The binder covered a patch on a NUDIX domain-containing protein from Hyphomicrobiales, made up of one face of a helix, the strand that follows it and some nearby loops. The surface mixed charged side chains with exposed methionines and stretches of open backbone.

Target sequence: MPSAPQRAVSAAIFDKGRFLLVRRGRPPAFGLYAFPGGRVEEGETLENAVRREVMEETGAMLREIRHVVDLEVGSEEEEQRIEFILSVHAAAFAGGTIQAGDDADAAGWFTIEEMEPLPLAGSVLEIARQLAAEPRPASNEDTPCSRSNSDGSITQ

Starting binder, a 69-residue minibinder: SEELKEEIKEEIKEFVREFKEEAEEPLSEDYLRRMIRNLIRVEFKDRGIDDEEFFEEIYEELEEELVNN

Structure prediction before any mutation:
Amino acid sequence: MPSAPQRAVSAAIFDKGRFLLVRRGRPPAFGLYAFPGGRVEEGETLENAVRREVMEETGAMLREIRHVVDLEVGSEEEEQRIEFILSVHAAAFAGGTIQAGDDADAAGWFTIEEMEPLPLAGSVLEIARQLAAEPRPASNEDTPCSRSNSDGSITQ
Amino acid sequence: SEELKEEIKEEIKEFVREFKEEAEEPLSEDYLRRMIRNLIRVEFKDRGIDDEEFFEEIYEELEEELVNN
Repeated sequence: MPSAPQRAVSAAIFDKGRFLLVRRGRPPAFGLYAFPGGRVEEGETLENAVRREVMEETGAMLREIRHVVDLEVGSEEEEQRIEFILSVHAAAFAGGTIQAGDDADAAGWFTIEEMEPLPLAGSVLEIARQLAAEPRPASNEDTPCSRSNSDGSITQ
Repeated sequence: SEELKEEIKEEIKEFVREFKEEAEEPLSEDYLRRMIRNLIRVEFKDRGIDDEEFFEEIYEELEEELVNN
């Protein structure tokens, strides 16, 4: 068997203050909520894998797909060190009626507050919080230039 | 009915055209087929249509125009 790690993708899809999650209907992470995603097929770009897996699992169409982070994921069932490199993406919802596909038990939209009590896979909550706070033109002010505090402030 | 069919088809074709312009990579034929079906479902839900034969008629025409070309 090849020992090289496989590549998988996922998408943190944001719309109206909510993220699209699926509940996994099979291992790994059976029963946990996660961003939709799956394995990259031979000859497939990461962007196309994201579009394909999200469509298959949820029916969602996406805009503005961009890479966020790569995570190394190990298999708990096979005792291997690393099974996958998971390339997590962010995307905007572009349309579609959401329905859980064959690979998922459920699909739905969740605010960060609604996610907190859920049985979540890996870094889902951390990534969702990061993305909800991510800079846009107004959000590019992570470094506070507006230390709107007392005197002694630095000029801008 | 023919007027309604053409109206639904034109709205979906416009969406697909704009969606393709925003996508940076070509969409696969399988993806386009799934997208077309999902878009027809949206239109039918919005209009209260529950007619499987009409659905498939629209799908086949859109598939021919948007996928097989």

The structures were computer models and the effects on binding were predicted from them, so nothing here was measured.

The target's helix presented E47, N48, R51 and M55, its strand carried M61, L62 and R63, and its loops supplied T45, G59, E64, G96 and T97. The binder lay across them with its first two helices and the connecting loop. Each trial was compared with the running best, initially the starting design.

## Trial 1: Helix 2

Y31E+V42N greatly reduced predicted binding. The binder's Y31 had rested on the target's R51 and M55, and V42 on the target's G96. The variant could not be placed with confidence, so its new contacts were unknown. Both substitutions put polar groups where packing surfaces had been, a plausible cost, and the starting design remained the running best.

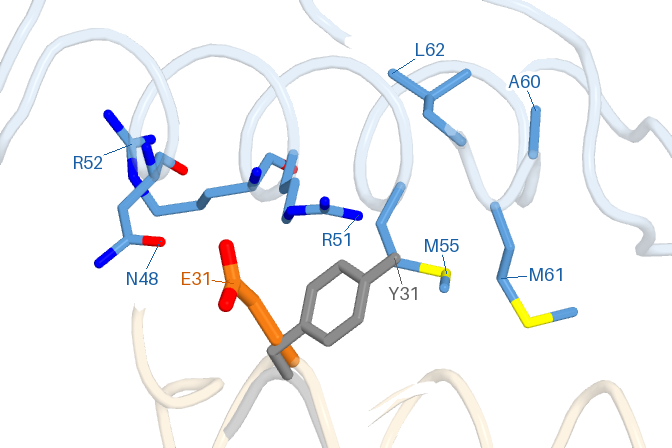
Y31E overlaid on the earlier pose near target R51 and M55, with the old side chain gray, the new one orange and target residues blue. Only one of the repeated predictions is pictured each time, with dashes for its possible hydrogen bonds; only those that persist from model to model count as bonds in the text.

## Trial 2: Helix 1 and the loop

With F19Q+E22D+E24P, predicted binding improved. The binder's F19 had packed against the target's R51 and M61, whereas Q19 hydrogen-bonded to R51 and the backbone of L62. Binder E22 had formed a salt bridge with target R63. The shorter D22 paired with R51 instead, lay against R63 and hydrogen-bonded to the backbone of E64, although it sat near the negative E47. In the binder's loop, P24 packed on E47 where E24 had brought a like charge.

The new polar side chains seemed well matched to an arginine and an exposed strand edge, but no substitution could be credited alone. All three were carried forward as the running best.

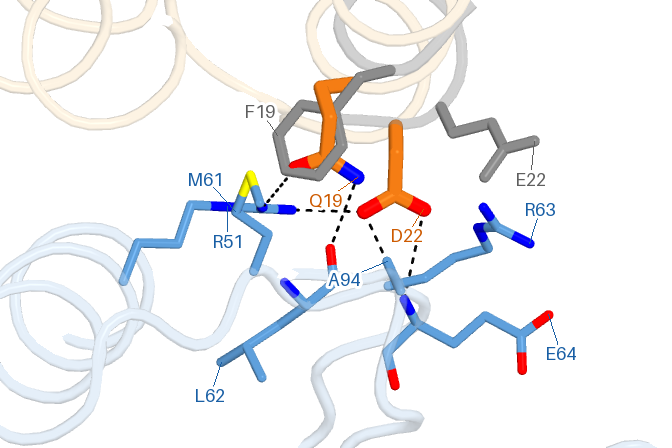
F19Q and E22D with target R51, L62, R63 and E64.

## Trial 3: The loop and helix 2

L27D+Y31I+R34Y gave much lower predicted affinity and was dropped. Binder L27 had only grazed target R51, while Y31 and R34 both leaned on target M55. No reliable pose emerged. Isoleucine is hydrophobic but lacks tyrosine's reach and flat face, so thinner cover over the target's helix may have contributed.

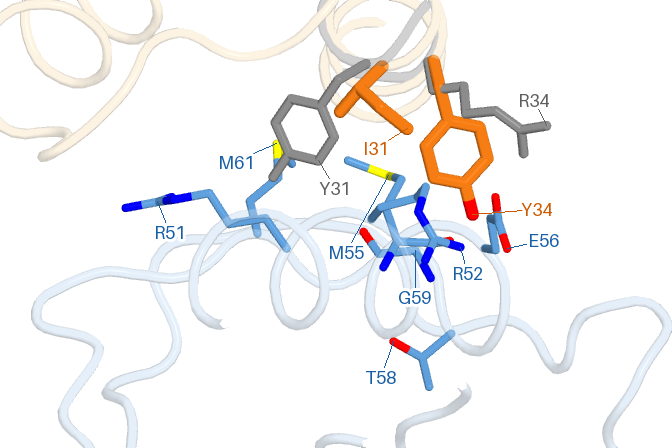
Y31I and R34Y overlaid on the earlier pose, near target R51 and M55.

## Trial 4: Helices 1 and 2

Predicted binding fell sharply with F15V+D22E+Y31H+R34A. The binder's F15 had packed on the target's M61 and A94. Valine there, histidine at 31 and alanine at 34 all offered less surface to the target's methionines, while glutamate lengthened the side chain that met R51. With the placement uncertain, these losses could not be separated.

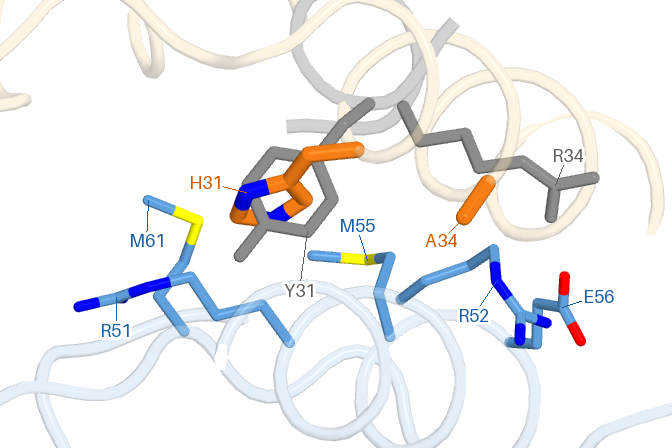
Y31H and R34A beside target R51 and M55.

## Trial 5: Positions 22, 25 and 27

D22G+E25A+L27I also left predicted affinity far lower, and the model settled on no convincing pose. Glycine removed the binder carboxylate that had paired with target R51, and it tends to loosen a helix. Alanine trimmed away most of the side chain that had touched target T45. Either seemed more disruptive than exchanging leucine for isoleucine at the binder's lightly engaged position 27.

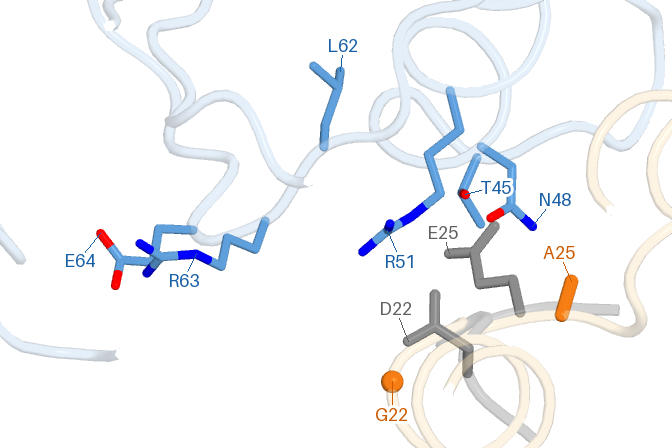
D22G and E25A with target T45, R51, R63 and E64.

## Trial 6: The end of helix 1

For D22Y+A23E, predicted binding was greatly reduced, again without a dependable pose. Tyrosine could not reproduce the salt bridge between binder D22 and target R51, and it needed much more room. Binder A23 had just brushed R51. A glutamate there might have supplied the missing charge, but the pair gave no sign of such compensation.

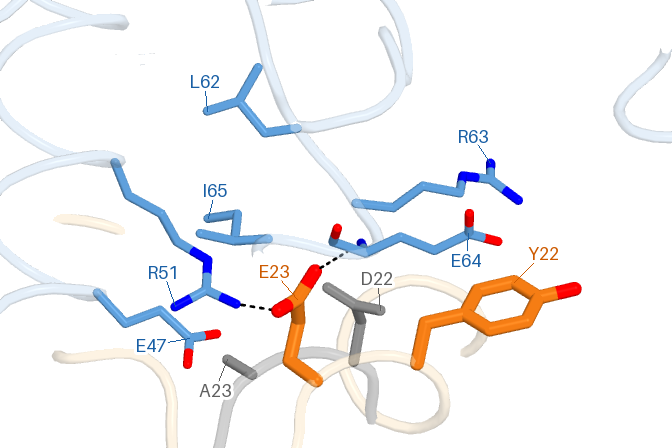
D22Y and A23E near target E47, R51 and R63.

## Trial 7: Positions 22, 23, 38 and 39

D22E+A23E+N38Q+L39I lowered predicted affinity by a wide margin. This variant did have a pose to inspect. Binder E22 made no persistent contact, giving up the interactions of D22 with target R51, R63 and E64. Binder E23 took over the salt bridge to R51 but lay near the target's negative E47, and P24 no longer packed on E47.

On helix 2, binder Q38 kept the hydrogen bonds of N38 to the target backbone at G59 and T97, and packed on M55, G59 and M61 rather than M61 and G96. Binder I39 touched M61 as leucine had. The damage therefore appeared to lie around positions 22 and 23, suggesting that a salt bridge to R51 alone could not replace D22.

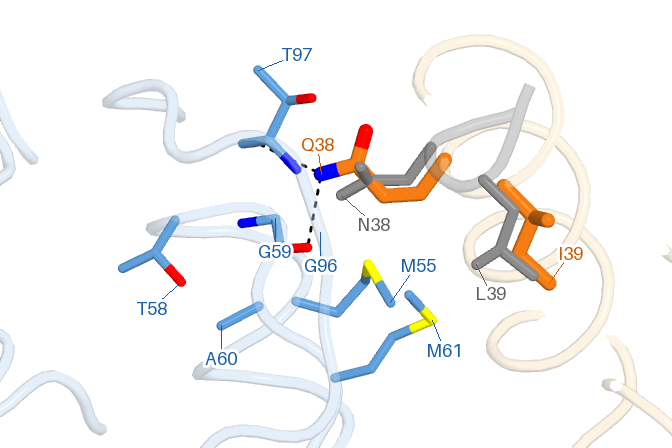
N38Q and L39I with target M55, G59, M61 and T97.

## Trial 8: Positions 15 and 41

F15I+R41A produced a large drop in predicted binding. Binder I15 still touched target M61 but no longer reached A94, and position 41 made no lasting contact before or after. Elsewhere, the binder's Q19, R34 and M35 gained packing on the target's M61, E56 and M55, respectively, to no net benefit. Losing the ring's reach was the likelier cause, although an indirect effect of R41A remained possible.

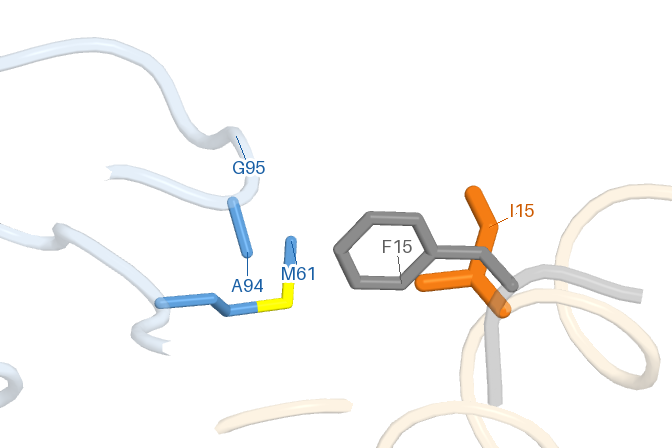
F15I beside target M61 and A94.

## Trial 9: Positions 25, 27, 31 and 42

Predicted affinity was much lower for E25Q+L27F+Y31L+V42I, which could not be positioned reliably. These were fairly conservative substitutions, yet leucine removed the binder's ring from target R51 and M55. Isoleucine also added bulk where binder V42 had fitted against the target's G96 and T97. Shape may have mattered more than hydrophobicity alone.

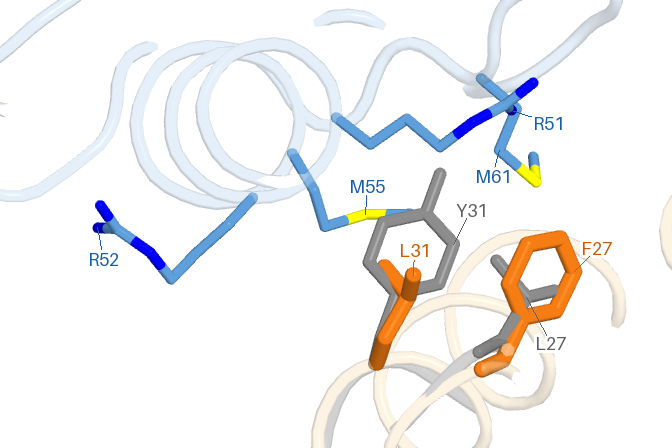
Y31L and L27F overlaid on the earlier pose, near target R51 and M55.

## Trial 10: Positions 25, 31 and 38

E25N+Y31E+N38R strongly reduced predicted binding and left the pose unresolved. Besides shortening the binder side chain on target T45 and removing the tyrosine, it replaced N38, whose amide had bonded to the target backbone at G59 and T97. Arginine can donate hydrogen bonds too, but its length and charge may have suited that site poorly.

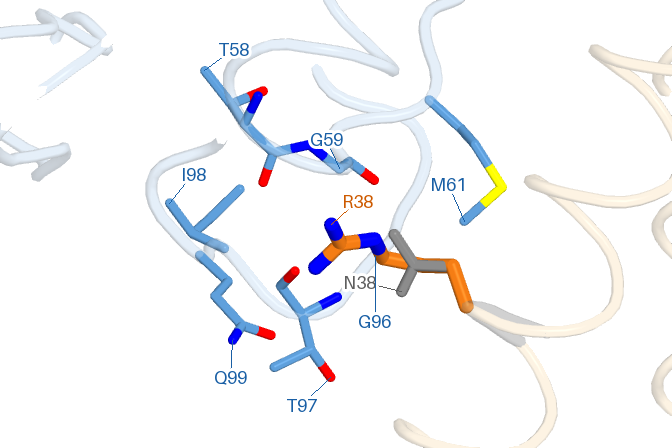
N38R overlaid on the earlier pose, near target G59, M61 and T97.

## Trial 11: Neighboring turns of helix 2

With Y31L+R34Y, predicted binding was far weaker and no trustworthy pose was found. Both binder residues had contacted target M55, and the pair effectively moved the aromatic ring one turn along the helix. Methionine generally packs well against rings, but one at 34 apparently could not stand in for the original arrangement.

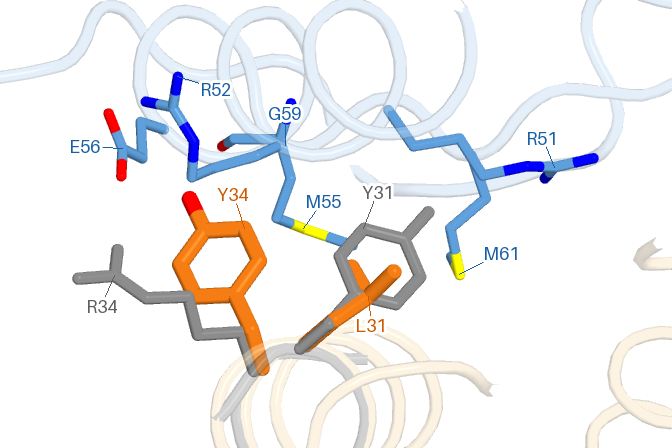
Y31L and R34Y overlaid on the earlier pose, beside target R51 and M55.

## Trial 12: Positions 15, 22 and 38

F15Q+D22E+N38H brought a steep fall in predicted affinity. The binder's F15 and N38 had both packed on target M61, and they became a polar amide and a rigid imidazole, respectively. The aspartate facing target R51 was lengthened as well. Any of these could explain the lack of a credible pose.

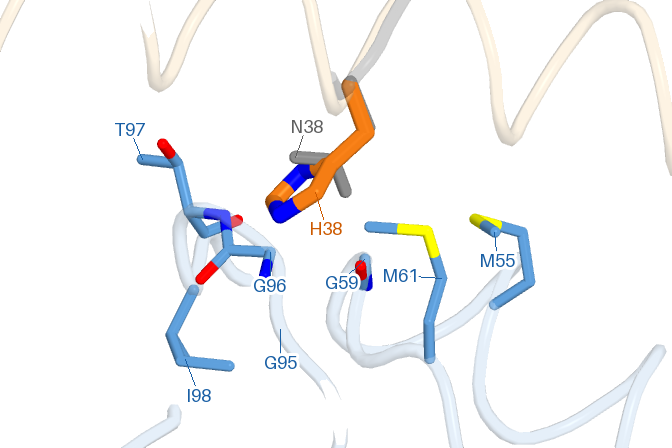
N38H near target G59, M61 and T97.

## Trial 13: Positions 25 and 34

E25K+R34Y markedly reduced predicted binding, leaving the placement in doubt. Lysine reversed the charge of the binder residue on target T45, which might have seemed helpful with target E47 nearby. Tyrosine replaced the flexible arginine lying on target M55. Because binder Y31 was intact, this result showed that keeping it was not enough.

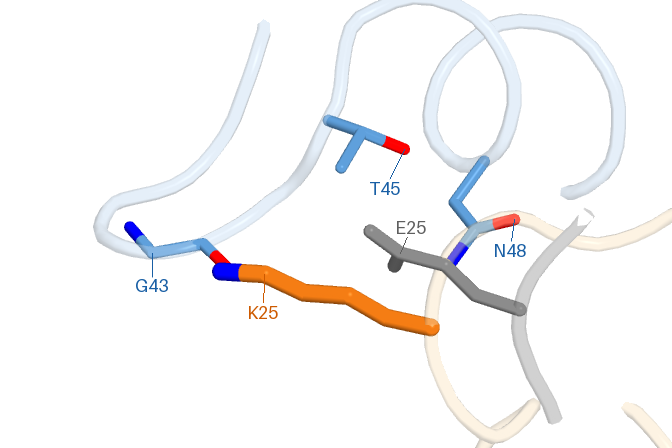
E25K near target T45 and N48.

## Trial 14: Positions 25 and 31

Predicted binding dropped just as clearly, and by a large margin, with E25K+Y31N. There was no secure pose to examine. Asparagine was probably too short to span target R51 and M55 as binder Y31 had, but the accompanying lysine prevented a separate verdict. The design from trial 2 remained the running best.

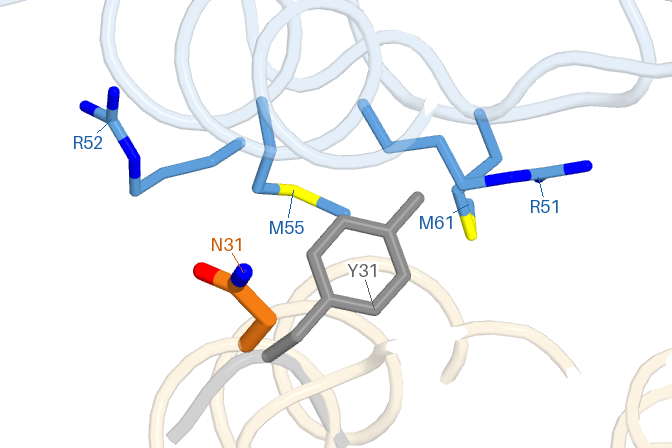
Y31N overlaid on the earlier pose, near target R51 and M55.

## Trial 15: Positions 24 and 38

P24D+N38Q greatly improved predicted binding. Binder P24 had packed on target E47, whereas D24 formed a backbone hydrogen bond with it, despite their like charges. The binder's E25 and P26 gained backbone hydrogen bonds with the target's E47 and N48, respectively. Removing proline's constraint may have let the loop settle against the start of the target's helix.

Binder Q38 kept the bond to the target's G59 backbone and lost the one to T97. It packed on M55, G59 and M61 as it had in trial 7, suggesting that it had not caused that earlier decline. The gain could not be divided between the two substitutions, and both entered the running best.

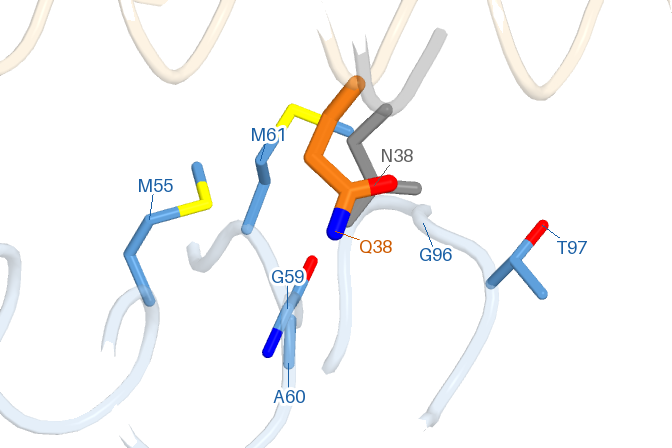
N38Q with target M55, G59, M61 and T97.

## Trial 16: The loop and helices 2 and 3

Predicted affinity was higher with L27F+R41K+F54L+E57R. Binder L27 by now packed on target R51, and F27 did likewise, offering a flat ring of the kind that suits arginine. Binder positions 41, 54 and 57 had no sustained target contact in either form. Binder Q38 regained the hydrogen bond to the target's T97 backbone, while E25 lost its backbone bond with E47. These contacts did not clearly explain the gain, and all four substitutions were carried forward.

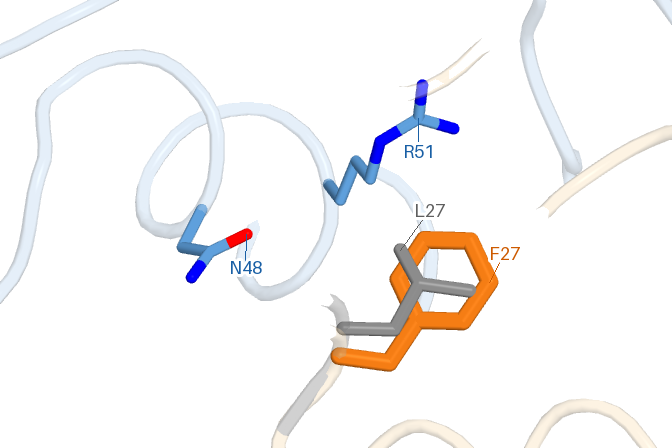
L27F beside target N48 and R51.

## Trial 17: Positions 25, 26 and 31

E25N+P26L+Y31E made predicted affinity much lower. Binder E25 had packed on target T45 and E47, and the backbone of P26 had bonded to target N48. Leucine could in principle keep such a bond, but might not hold the loop in the same shape. The tyrosine on target R51 and M55 was gone too, and no pose was firm enough to distinguish these effects.

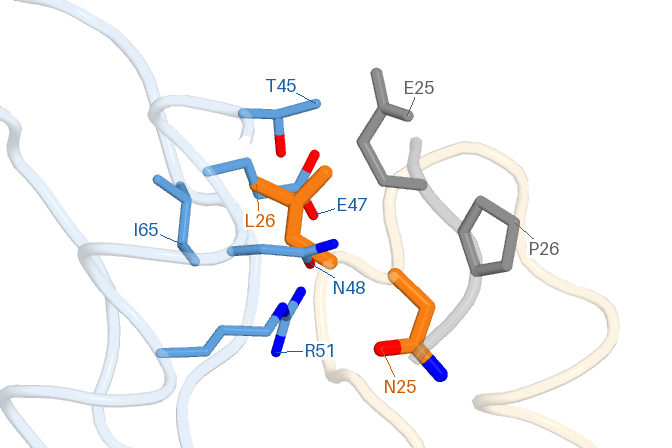
E25N and P26L overlaid on the earlier pose, near target T45, E47 and N48.

## Trial 18: Positions 22, 34, 54 and 68

Under D22E+R34V+L54F+N68L, predicted binding was greatly reduced and the pose became uncertain. Binder positions 54 and 68, on helix 3, had made no stable target contact, so the other two were the more natural suspects. Glutamate may have overshot the site between target R51 and E64, and valine offered less reach toward target M55 than arginine.

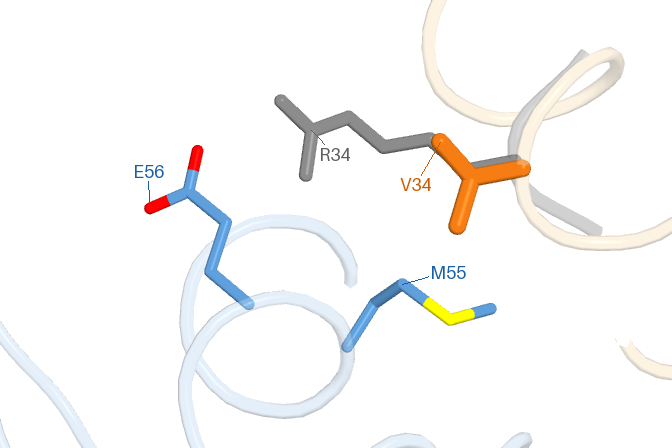
R34V overlaid on the earlier pose, near target M55 and E56.

## Trial 19: Positions 23, 31, 38 and 42

A23K+Y31D+Q38L+V42Q sharply lowered predicted affinity, with no well-defined placement. Leucine removed the binder amide that had bonded to the target's T97 backbone, and aspartate removed the ring over target R51 and M55. Lysine brought positive charge near R51, while glutamine enlarged the binder residue on target G96. Each was a plausible liability, and the running best was unchanged.

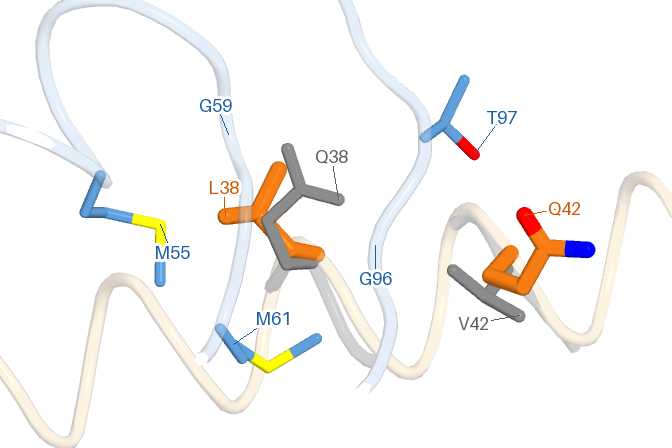
Q38L and V42Q overlaid on the earlier pose, near target M61, G96 and T97.

## What the predictions favored

The best design overall came from trial 16 and carried F19Q+E22D+E24D+L27F+N38Q+R41K+F54L+E57R relative to the start. Its predicted binding was greatly improved, and its interface was modelled with confidence.

Final binder: SEELKEEIKEEIKEFVREQKEDADEPFSEDYLRRMIRQLIKVEFKDRGIDDEELFERIYEELEEELVNN

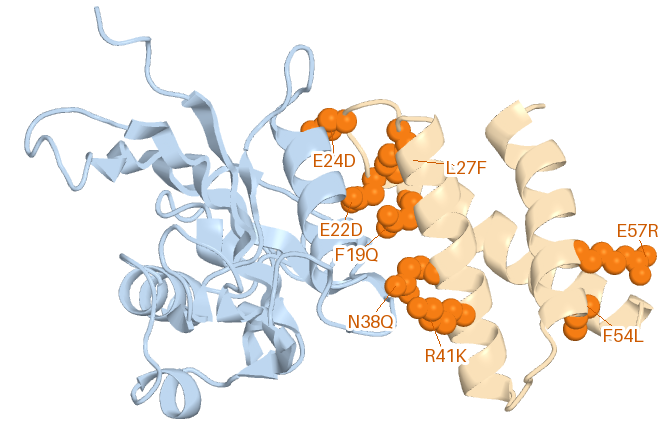
The final complex, with the target pale blue, the binder pale orange and side chains that differ from the start as orange spheres.

Since substitutions always came in groups, preferences at single positions remained inferences. The predictions favored nonpolar cover for the target's methionines, with binder F15, M35 and L39 on M61, and Y31 and the long R34 on M55. Target R51 suited a combination of packing from binder F27 and Y31, a hydrogen bond from Q19 and a salt bridge from the short D22. Exposed target backbone suited polar partners, namely binder Q19 at L62, D22 at E64 and Q38 at T97. The compact binder V42 fitted against target G96, and the loop of D24, E25 and P26 met the target's T45, E47 and N48, partly through backbone bonds.

The predictions argued against replacing the binder's rings at 15 and 31, lengthening or removing the aspartate at 22, exchanging E25, R34 or V42, or giving up the amide at 38. Every variant that did so had much lower predicted affinity, even when the substitution looked conservative.